The target was a ferredoxin from Ignavibacteriota, a member of a family of small iron–sulfur electron carriers. Its binding site lay almost entirely in loops and mixed hydrophobic patches with charged side chains. The binder was a nanobody, numbered here sequentially rather than by an antibody scheme.

Target sequence: MPWIITRLCADCQDTACVKVCPVDCIYGLTVDDSNYRKQLFIHPEECINCAACEPECPWGAIFEDAATPEIFKEDIEINAKIFEAHPKEEFTTTPEPIKTHPSPEEIEENYKKWGYQK

Starting nanobody: QVQLQESGGGVVGPGGSLRLACAFSGRIDGIEVEAWFRQTPGEERDFVAAIRRRYGTASYGDFVEGRFTITRDNAKNTVNLQMNFLKPEDTADYYCAALLSRPGKFGKMYWGQGTQVTVSS

Computed backbone of the complex, before any changes:
């Protein structure tokens, strides 16, 4: 089961997950596309299911496919479709961070934004 | 076009050791990562270990707990998994795998046929 990044990453993008990926399969889109949130995505066919990325995300945005919360189930398909919609040259494995080292309050506000209960 | 062949599986008592090997042949240009996975009946494949071609950086699944070591022999195009302190829970079919990519293309995983490891109590 590959790992996916949910909308909890949207506009957060801590990027600590990127450096621990043994296959560099965590990408940011480098062009504008309003069909996709500004967040990172894990390539489902490149992911080797090592789970190394999940504990590195302070936003708690990364889930194994099968363990993805019901409210985020659509993010599984979105993580795959973006790589079909854009060629590889429109992605980077060195994305710029947006919000790093969030406080517990910032994390809770992000959970409320998406209606997520841990 | 890439071919992967595992060897070294077998039966061992608890606390014992085994060394798995995976030989890569055929179209091996573009291999970026070699890896080991394992699978028990009715379960999905679990990640065991991976080694990057570039720099030789190794990664391990949490259940490994320091007991396994992945190494590459570049001259022989083989990857080895040294498994120590084996437990009955390690009983599974072990598969080697390779992530291959071509310029401008995302990578794809290729799989061997598997070798059985049985840790009998």
């Amino acid at each position: 089961m590959p790992w996916i990044i949910t909308r909890l990453c949207a506009d957060c993008q801590d990027t600590a997950c990127v450096k621990v990926c043994p296959v560099d399969c965590i990408y940011g889109l480098t062009v504008d596309d309003s069909n996709y949130r500004k967040q990172l995505f894990i390539h489902p066919e490149e992911c080797i299911n090592c789970a190394a990325c999940e504990p590195e995300c302070p936003w708690g945005a990364i889930f194994e496919d099968a363990a993805t919360p019901e409210i985020f189930k659509e993010d599984i398909e979105i993580n795959a479709k973006i790589f079909e919609a854009h060629p590889k040259e429109e992605f980077t494995t060195t994305p710029e961070p947006i919000k790093t080292h969030p406080s517990p309050e910032e994390i809770e506000e992000n959970y409320k934004k998406w209606g997520y209960q841990k | 076009q890439v071919q992967l062949q595992e060897s070294g599986g077998g039966v061992v008592g608890p606390g014992g050791s085994l060394r798995l090997a995976c030989a890569f042949s055929g179209r091996i240009d573009g291999i970026e990562v070699e890896a080991w996975f394992r699978q028990t009946p009715g379960e999905e494949r679990d990640f065991v270990a991976a080694i990057r071609r570039r720099y030789g950086t190794a990664s391990y699944g949490d259940f490994v707990e320091g007991r396994f070591t992945i190494t590459r022999d570049n001259a022989k195009n083989t990857v080895n998994l040294q498994m120590n302190f084996l437990k009955p829970e390690d009983t599974a079919d072990y598969y080697c795998a390779a992530l291959l990519s071509r310029p401008g293309k995302f990578g794809k995983m290729y799989w061997g046929q598997g070798t059985q490891v049985t840790v009998s109590s």

Every structure, and every gain, loss or neutral effect below, was a computational estimate rather than a measurement. All edits were made in the nanobody, each time on the current lead, which at first was the starting design.

## Variant 1

The p.Arg52Met/Phe106Val variant was dropped, as it was predicted to bind far worse. In CDR2, Arg52 had formed a salt bridge with target Asp24 and hydrogen bonds to the backbone of Cys21 and Pro22. In CDR3, Phe106 had nestled among target Tyr27, His43, Glu46, Phe83, Lys88 and Phe91. Methionine lacks the charge and valine the reach, so either could explain why no reliable complex emerged.

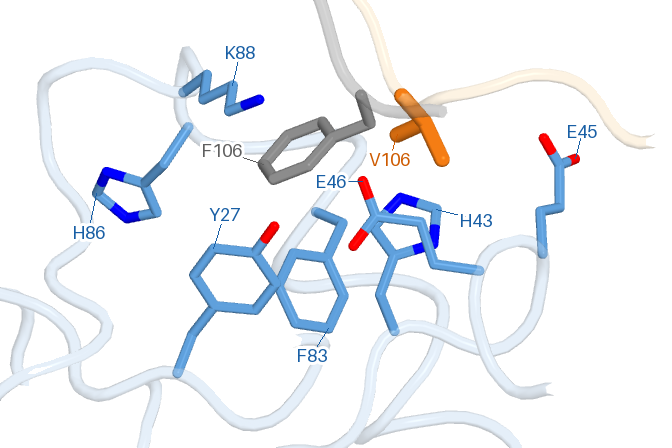
The p.Phe106Val edit, overlaid on the earlier pose near target Tyr27, His43 and Phe83, with the old side chain gray, the new one orange and target residues blue. Throughout, dashed lines are the polar contacts of just the one model drawn; the description keeps to bonds found in a majority of the models.

## Variant 2

The CDR3 pair p.Ser101Arg/Gly107Ala was likely highly beneficial for binding and became the current lead. Ser101 had made no stable contact, whereas arginine formed a salt bridge with target Glu46 and lay against Lys88 despite their like charges. Ala107 kept glycine's backbone hydrogen bond to Glu46 and added packing there, while nanobody Leu99 lost its own. Either edit could have supplied the gain.

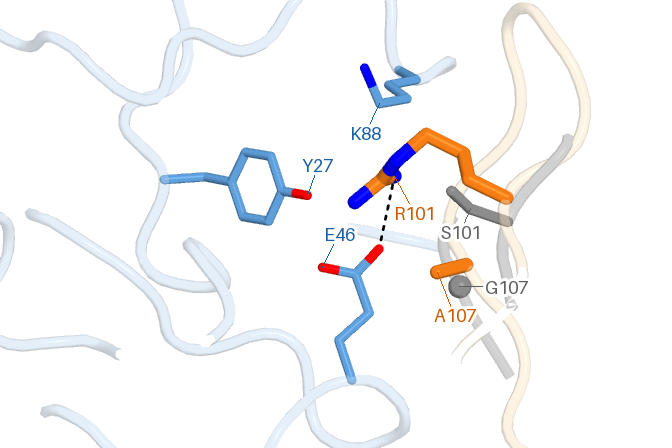
The p.Ser101Arg/Gly107Ala edits with target Tyr27, Glu46 and Lys88.

## Variant 3

The binder was changed by p.Ser59Ile/Gly104Arg, and predicted binding was impaired. In CDR2, Ile59 added target Cys50 to serine's contact with Pro22. Position 104 only grazed target Lys88 and Glu89, before and after. Nanobody Arg101 lost its contacts with Glu46 and Lys88, perhaps because a second arginine disturbed CDR3.

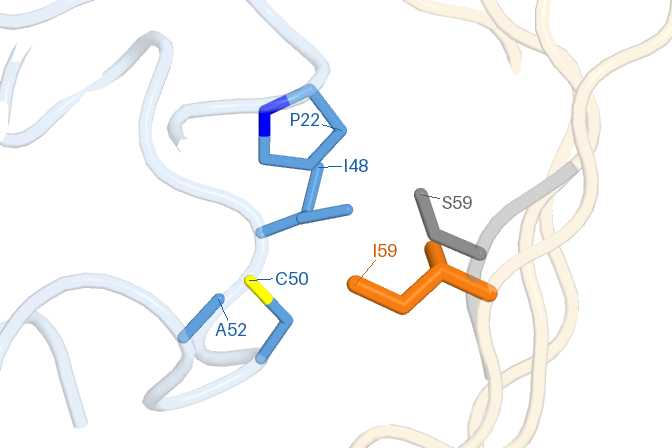
The p.Ser59Ile edit with target Pro22, Ile48 and Cys50.

## Variant 4

The p.Ser59Trp/Arg101Ser variant was set aside for weaker predicted binding. Trp59 still touched target Pro22 and gained a hydrogen bond to the Val20 backbone, but Ser101 gave up arginine's salt bridge and packing. Ala107 was thus not enough to sustain the earlier gain, though the bulky tryptophan may have carried its own cost.

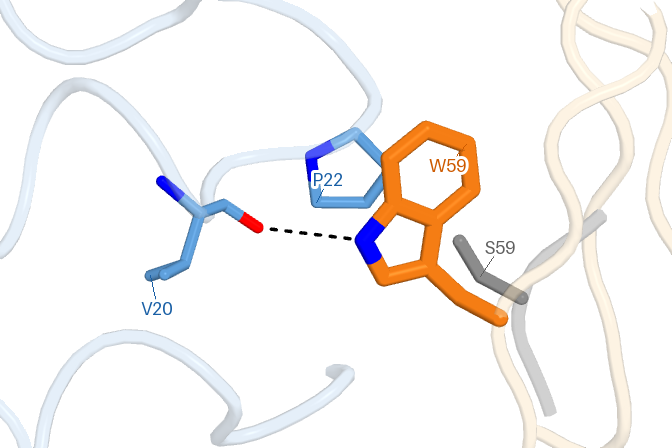
The p.Ser59Trp edit with target Val20 and Pro22.

## Variant 5

Relative to the current lead, p.Arg101Thr/Phe106Asn was likely very detrimental to binding. The nanobody could not be placed with confidence. Two small polar residues had replaced the charged partner of target Glu46 and the ring in the aromatic pocket, and their effects could not be separated.

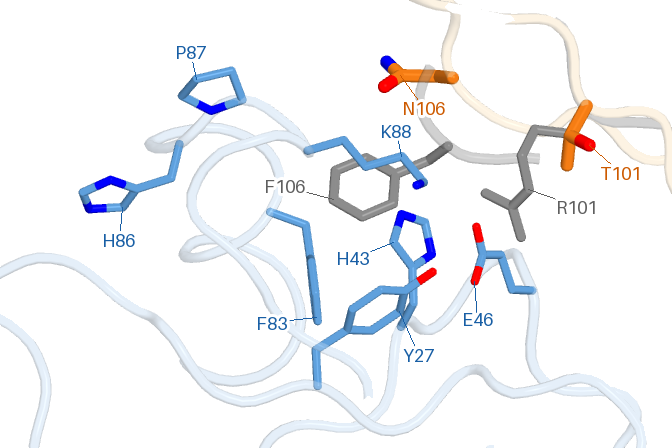
The p.Arg101Thr/Phe106Asn edits, overlaid on the earlier pose near target Tyr27, Glu46, Phe83 and Lys88.

## Variant 6

With p.Glu34Ile/Lys105Glu, predicted binding was enhanced, and both edits were carried forward. Position 34 in CDR1 had no lasting target contact with either residue, and position 105 in CDR3 only brushed target Lys88. Reversing the charge near that lysine may have eased repulsion, but direct contacts did not explain the gain. Elsewhere, Leu99 regained target Glu46, and Arg101 traded packing on Lys88 for a hydrogen bond to the Val23 backbone.

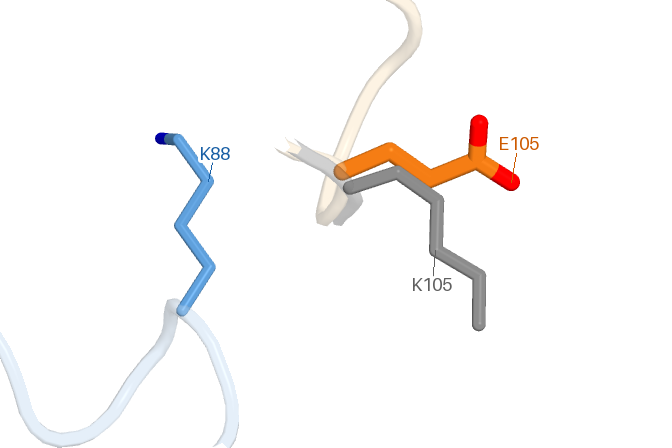
The p.Lys105Glu edit with target Lys88.

## Variant 7

The p.Glu32Tyr/Arg102Leu variant brought neither gain nor loss in predicted binding and was not kept. Unlike the glutamate, Tyr32 in CDR1 engaged target Val23, through packing and a hydrogen bond to its backbone. Position 102 remained uninvolved. Nanobody Arg52 and Arg101 each lost a hydrogen bond to the target backbone, possibly offsetting the new contacts.

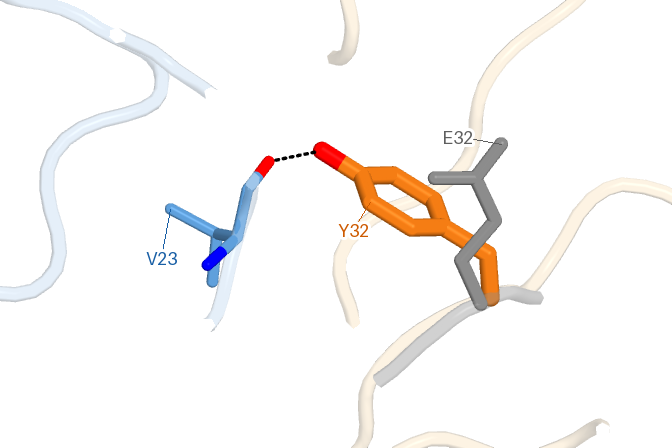
The p.Glu32Tyr edit with target Val23.

## Variant 8

The pair p.Leu99Met/Arg102Leu was likely neutral for binding, so the current lead stayed. Methionine, a similarly sized hydrophobic residue, reproduced leucine's packing on target Val23 and Glu46. Position 102 again found no partner.

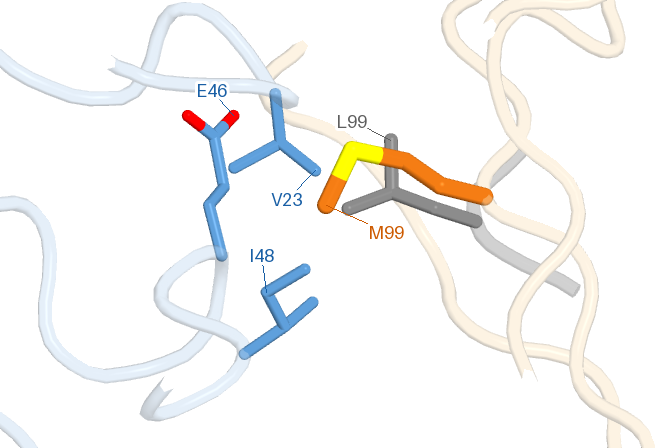
The p.Leu99Met edit with target Val23, Glu46 and Ile48.

## Variant 9

After p.Arg101Gln/Met109Tyr, modelled binding weakened. Gln101 hydrogen-bonded to target Lys88 but lost arginine's links to Glu46 and Val23. At the end of CDR3, where methionine had scarcely reached target Ile48, Tyr109 rested on Ile48 and Glu46 and bonded to the latter's backbone. These additions apparently did not make up for the lost charge or for packing lost by nanobody Phe47 and Leu99.

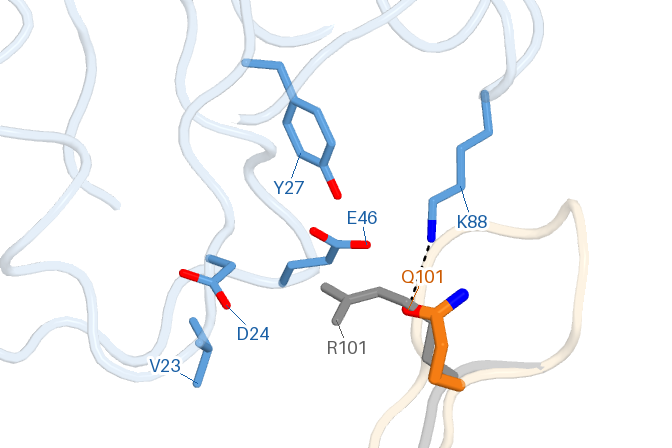
The p.Arg101Gln edit with target Val23, Glu46 and Lys88.

## Variant 10

The p.Arg101Ser/Phe106Tyr variant was discarded, with far poorer predicted binding and no dependable pose. Ser101 had appeared in variant 4 with a milder penalty, which cast suspicion on Tyr106. Its hydroxyl may have fitted poorly in the pocket lined by target Phe83 and Phe91, although the two backgrounds differed.

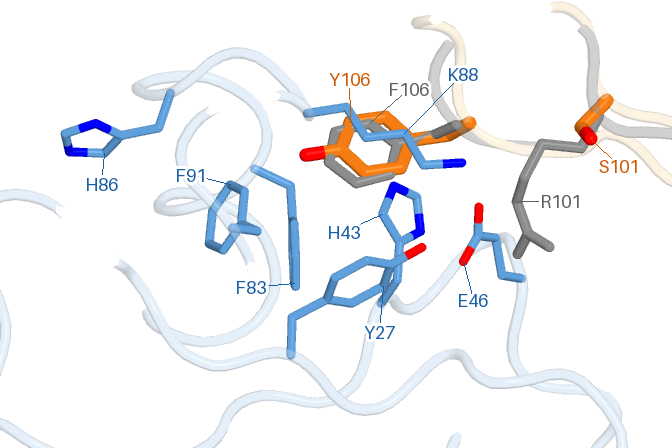
The p.Arg101Ser/Phe106Tyr edits with target Tyr27, Glu46, Phe83 and Phe91.

## Variant 11

The pair p.Glu32Tyr/Tyr55Glu was likely beneficial for binding and gave the new current lead. Tyr32 engaged target Val23 as in variant 7, while position 55 in CDR2 had no persistent contact either way. Nanobody Glu105 gained a backbone hydrogen bond to target Lys88, but Arg52 lost its bond to Cys21, and Arg101 lost both its Val23 bond and its Glu46 salt bridge. Because Tyr32 had been neutral alongside Leu102, its partner edit probably mattered, for reasons the contacts did not reveal.

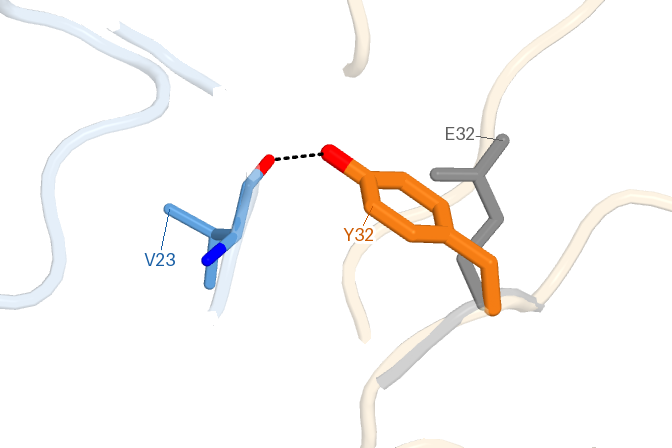
The p.Glu32Tyr edit with target Val23.

## Variant 12

The binder received p.Leu99Pro/Ala107Val, and severe impairment was predicted, with no credible complex. Leu99 had touched target Val23, and Ala107 had sat directly against Glu46. Proline may have distorted the base of CDR3, or branched valine may have crowded the backbone hydrogen bond at position 107.

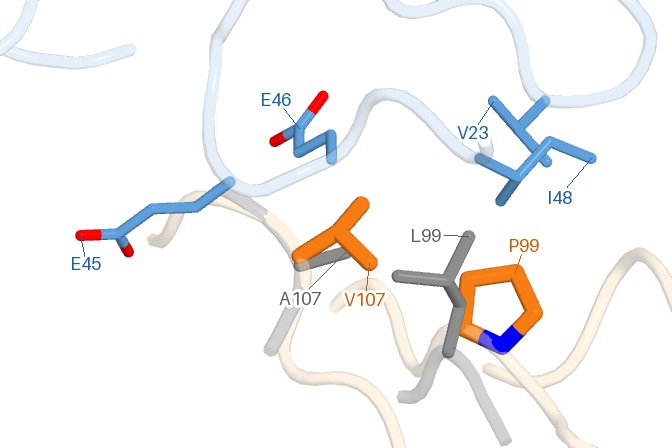
The p.Leu99Pro/Ala107Val edits with target Val23, Glu46 and Ile48.

## Variant 13

The p.Arg52Tyr/Glu105Leu variant was dropped for much weaker predicted binding. Tyr52 kept the hydrogen bond to the target Pro22 backbone and packed there, but offered Asp24 only a neutral hydrogen bond in place of a salt bridge. Leu105 lost the backbone bond to target Lys88. Charge complementarity at one or both sites seemed to matter.

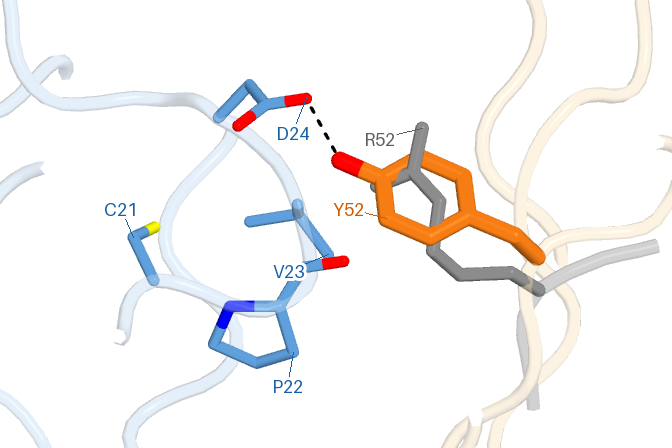
The p.Arg52Tyr edit with target Pro22 and Asp24.

## Variant 14

The pair p.Tyr32Pro/Glu105Asp was likely detrimental to binding. Asp105 preserved the negative charge and the backbone bond to target Lys88, whereas Pro32 abandoned Val23, making it the more plausible cause. Nanobody Arg52 and Arg101 recovered the contacts lost in variant 11, but this did not rescue the design.

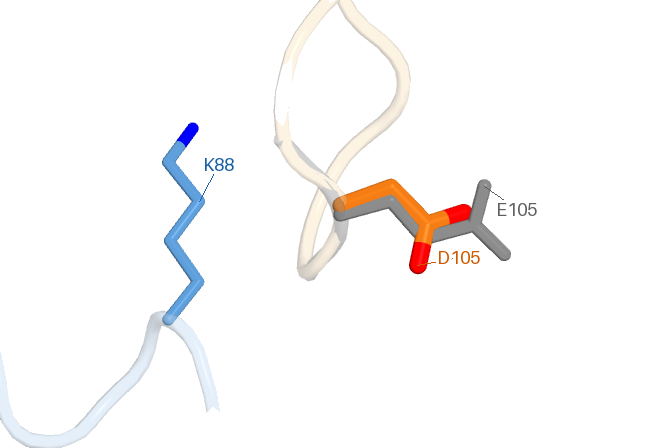
The p.Glu105Asp edit with target Lys88.

## Variant 15

Introducing p.Leu99Met/Leu100Gln had no net effect on predicted binding, and neither edit was retained. Met99 added target Glu46 to leucine's contact with Val23, and position 100 remained without a partner. Nanobody Arg101 regained its salt bridge and bonded to target Tyr27 and the Asp24 backbone, while Glu105 lost its bond to Lys88. Extra contacts did not guarantee improvement.

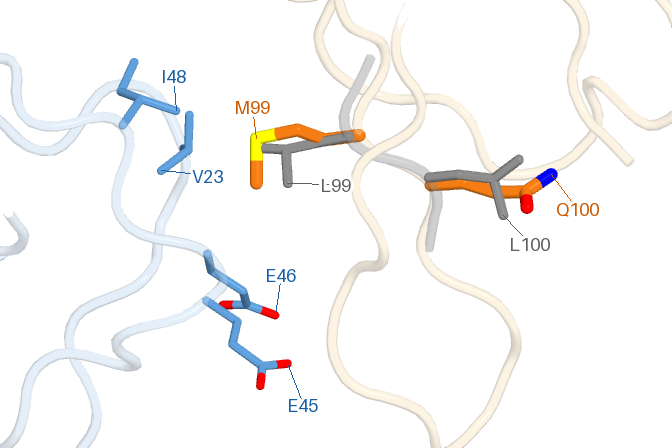
The p.Leu99Met/Leu100Gln edits with target Val23, Glu46 and Ile48.

## Variant 16

The p.Glu105Gln/Met109Lys variant was expected to bind about as well as the current lead, which stayed in place. Gln105 lost the backbone bond to target Lys88. Lys109 turned methionine's glancing contacts into packing on target Ile48 and hydrogen bonds to the Glu45 and Cys47 backbone. The changes may have cancelled, or both may have been minor.

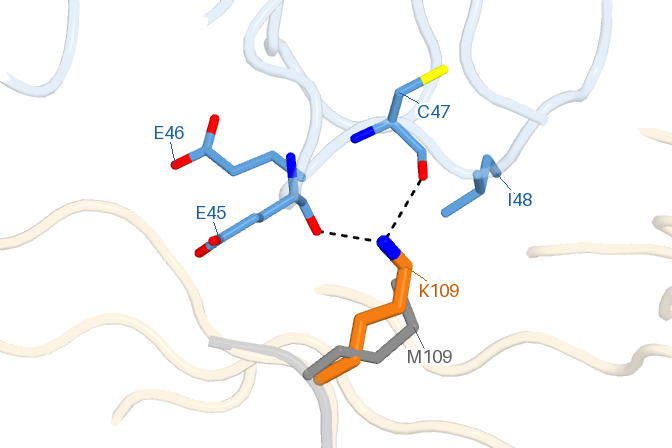
The p.Met109Lys edit with target Glu45, Glu46, Cys47 and Ile48.

## Variant 17

The pair p.Ser59Tyr/Phe106Asn was likely strongly detrimental to binding. Tyr59 touched target Pro22, as serine had. Asn106 hydrogen-bonded to target His43 and Lys88 but no longer reached Tyr27, Phe83 or Phe91. Polar bonds were apparently a poor substitute for filling the pocket, though Tyr59 may have contributed to the loss.

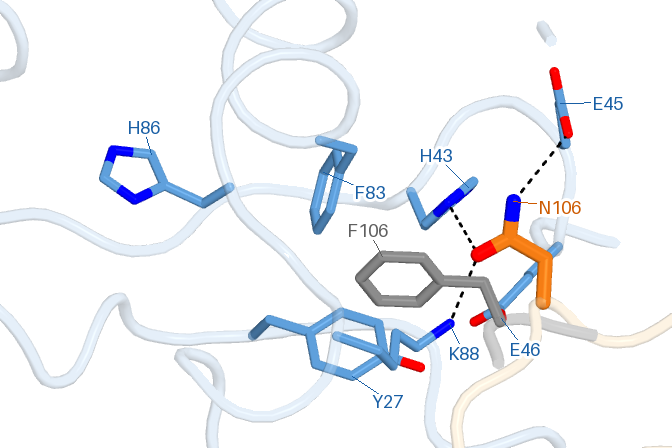
The p.Phe106Asn edit with target Tyr27, His43, Phe83 and Lys88.

## Variant 18

The binder was changed by p.Arg52Tyr/Ala107Glu, and a steep loss of binding was predicted. No trustworthy pose remained. Tyr52 again removed the charge facing target Asp24, while Glu107 presumably brought bulk and like charge up against target Glu46.

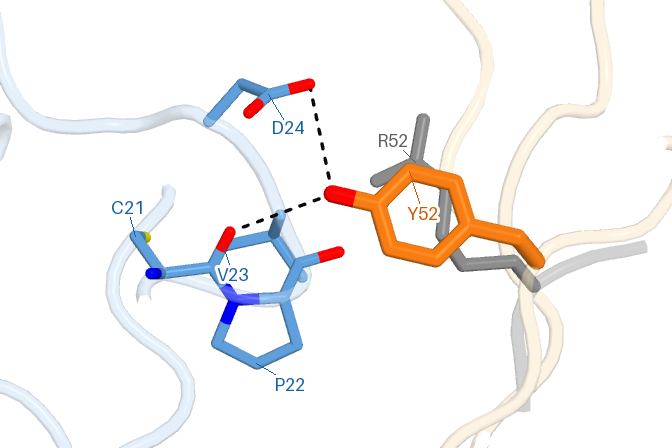
The p.Arg52Tyr edit with target Cys21, Pro22, Val23 and Asp24.

## The best design

Variant 11 was the best overall, with a confidently modelled interface and far better predicted binding than the start. It carried p.Glu32Tyr/Glu34Ile/Tyr55Glu/Ser101Arg/Lys105Glu/Gly107Ala.

Final nanobody: QVQLQESGGGVVGPGGSLRLACAFSGRIDGIYVIAWFRQTPGEERDFVAAIRRREGTASYGDFVEGRFTITRDNAKNTVNLQMNFLKPEDTADYYCAALLRRPGEFAKMYWGQGTQVTVSS

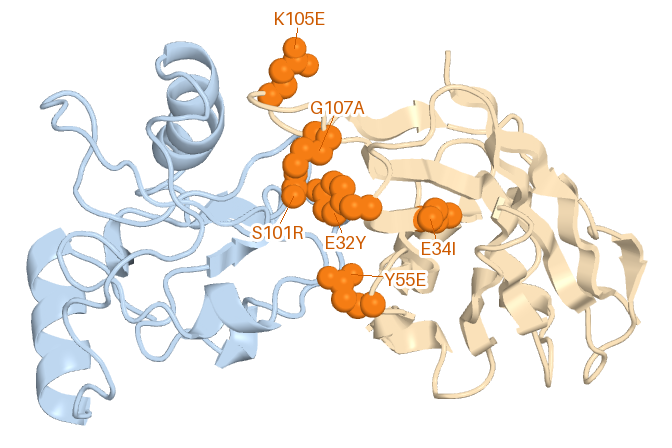
The final complex, with the target pale blue, the nanobody pale orange and the side chains that differ from the start as orange spheres.

## What the target wanted

Since edits always came in pairs, these preferences were inferences. The predictions most consistently favored Phe106 in the pocket formed by target Tyr27, His43, Phe83 and Phe91, and Arg52 opposite target Asp24. Every variant replacing either fared far worse. They also favored small Ala107 against target Glu46 and arginine at 101, even though its salt bridge was absent from the final model.

Around this core, the predictions favored Tyr32, Val33 and leucine or methionine at 99 covering target Val23. Framework Phe37 and Phe47, never varied, covered target Ile48, and framework Glu44 met target Met1. Glutamate suited position 105 near target Lys88, although glutamine was tolerated alongside Lys109. Ile34 and Glu55 accompanied gains without stable contacts of their own.

The predictions argued against smaller or more polar residues at 106, loss of the positive charge at 52 or 101, bulk at 59 or 107, and proline at 32 or 99.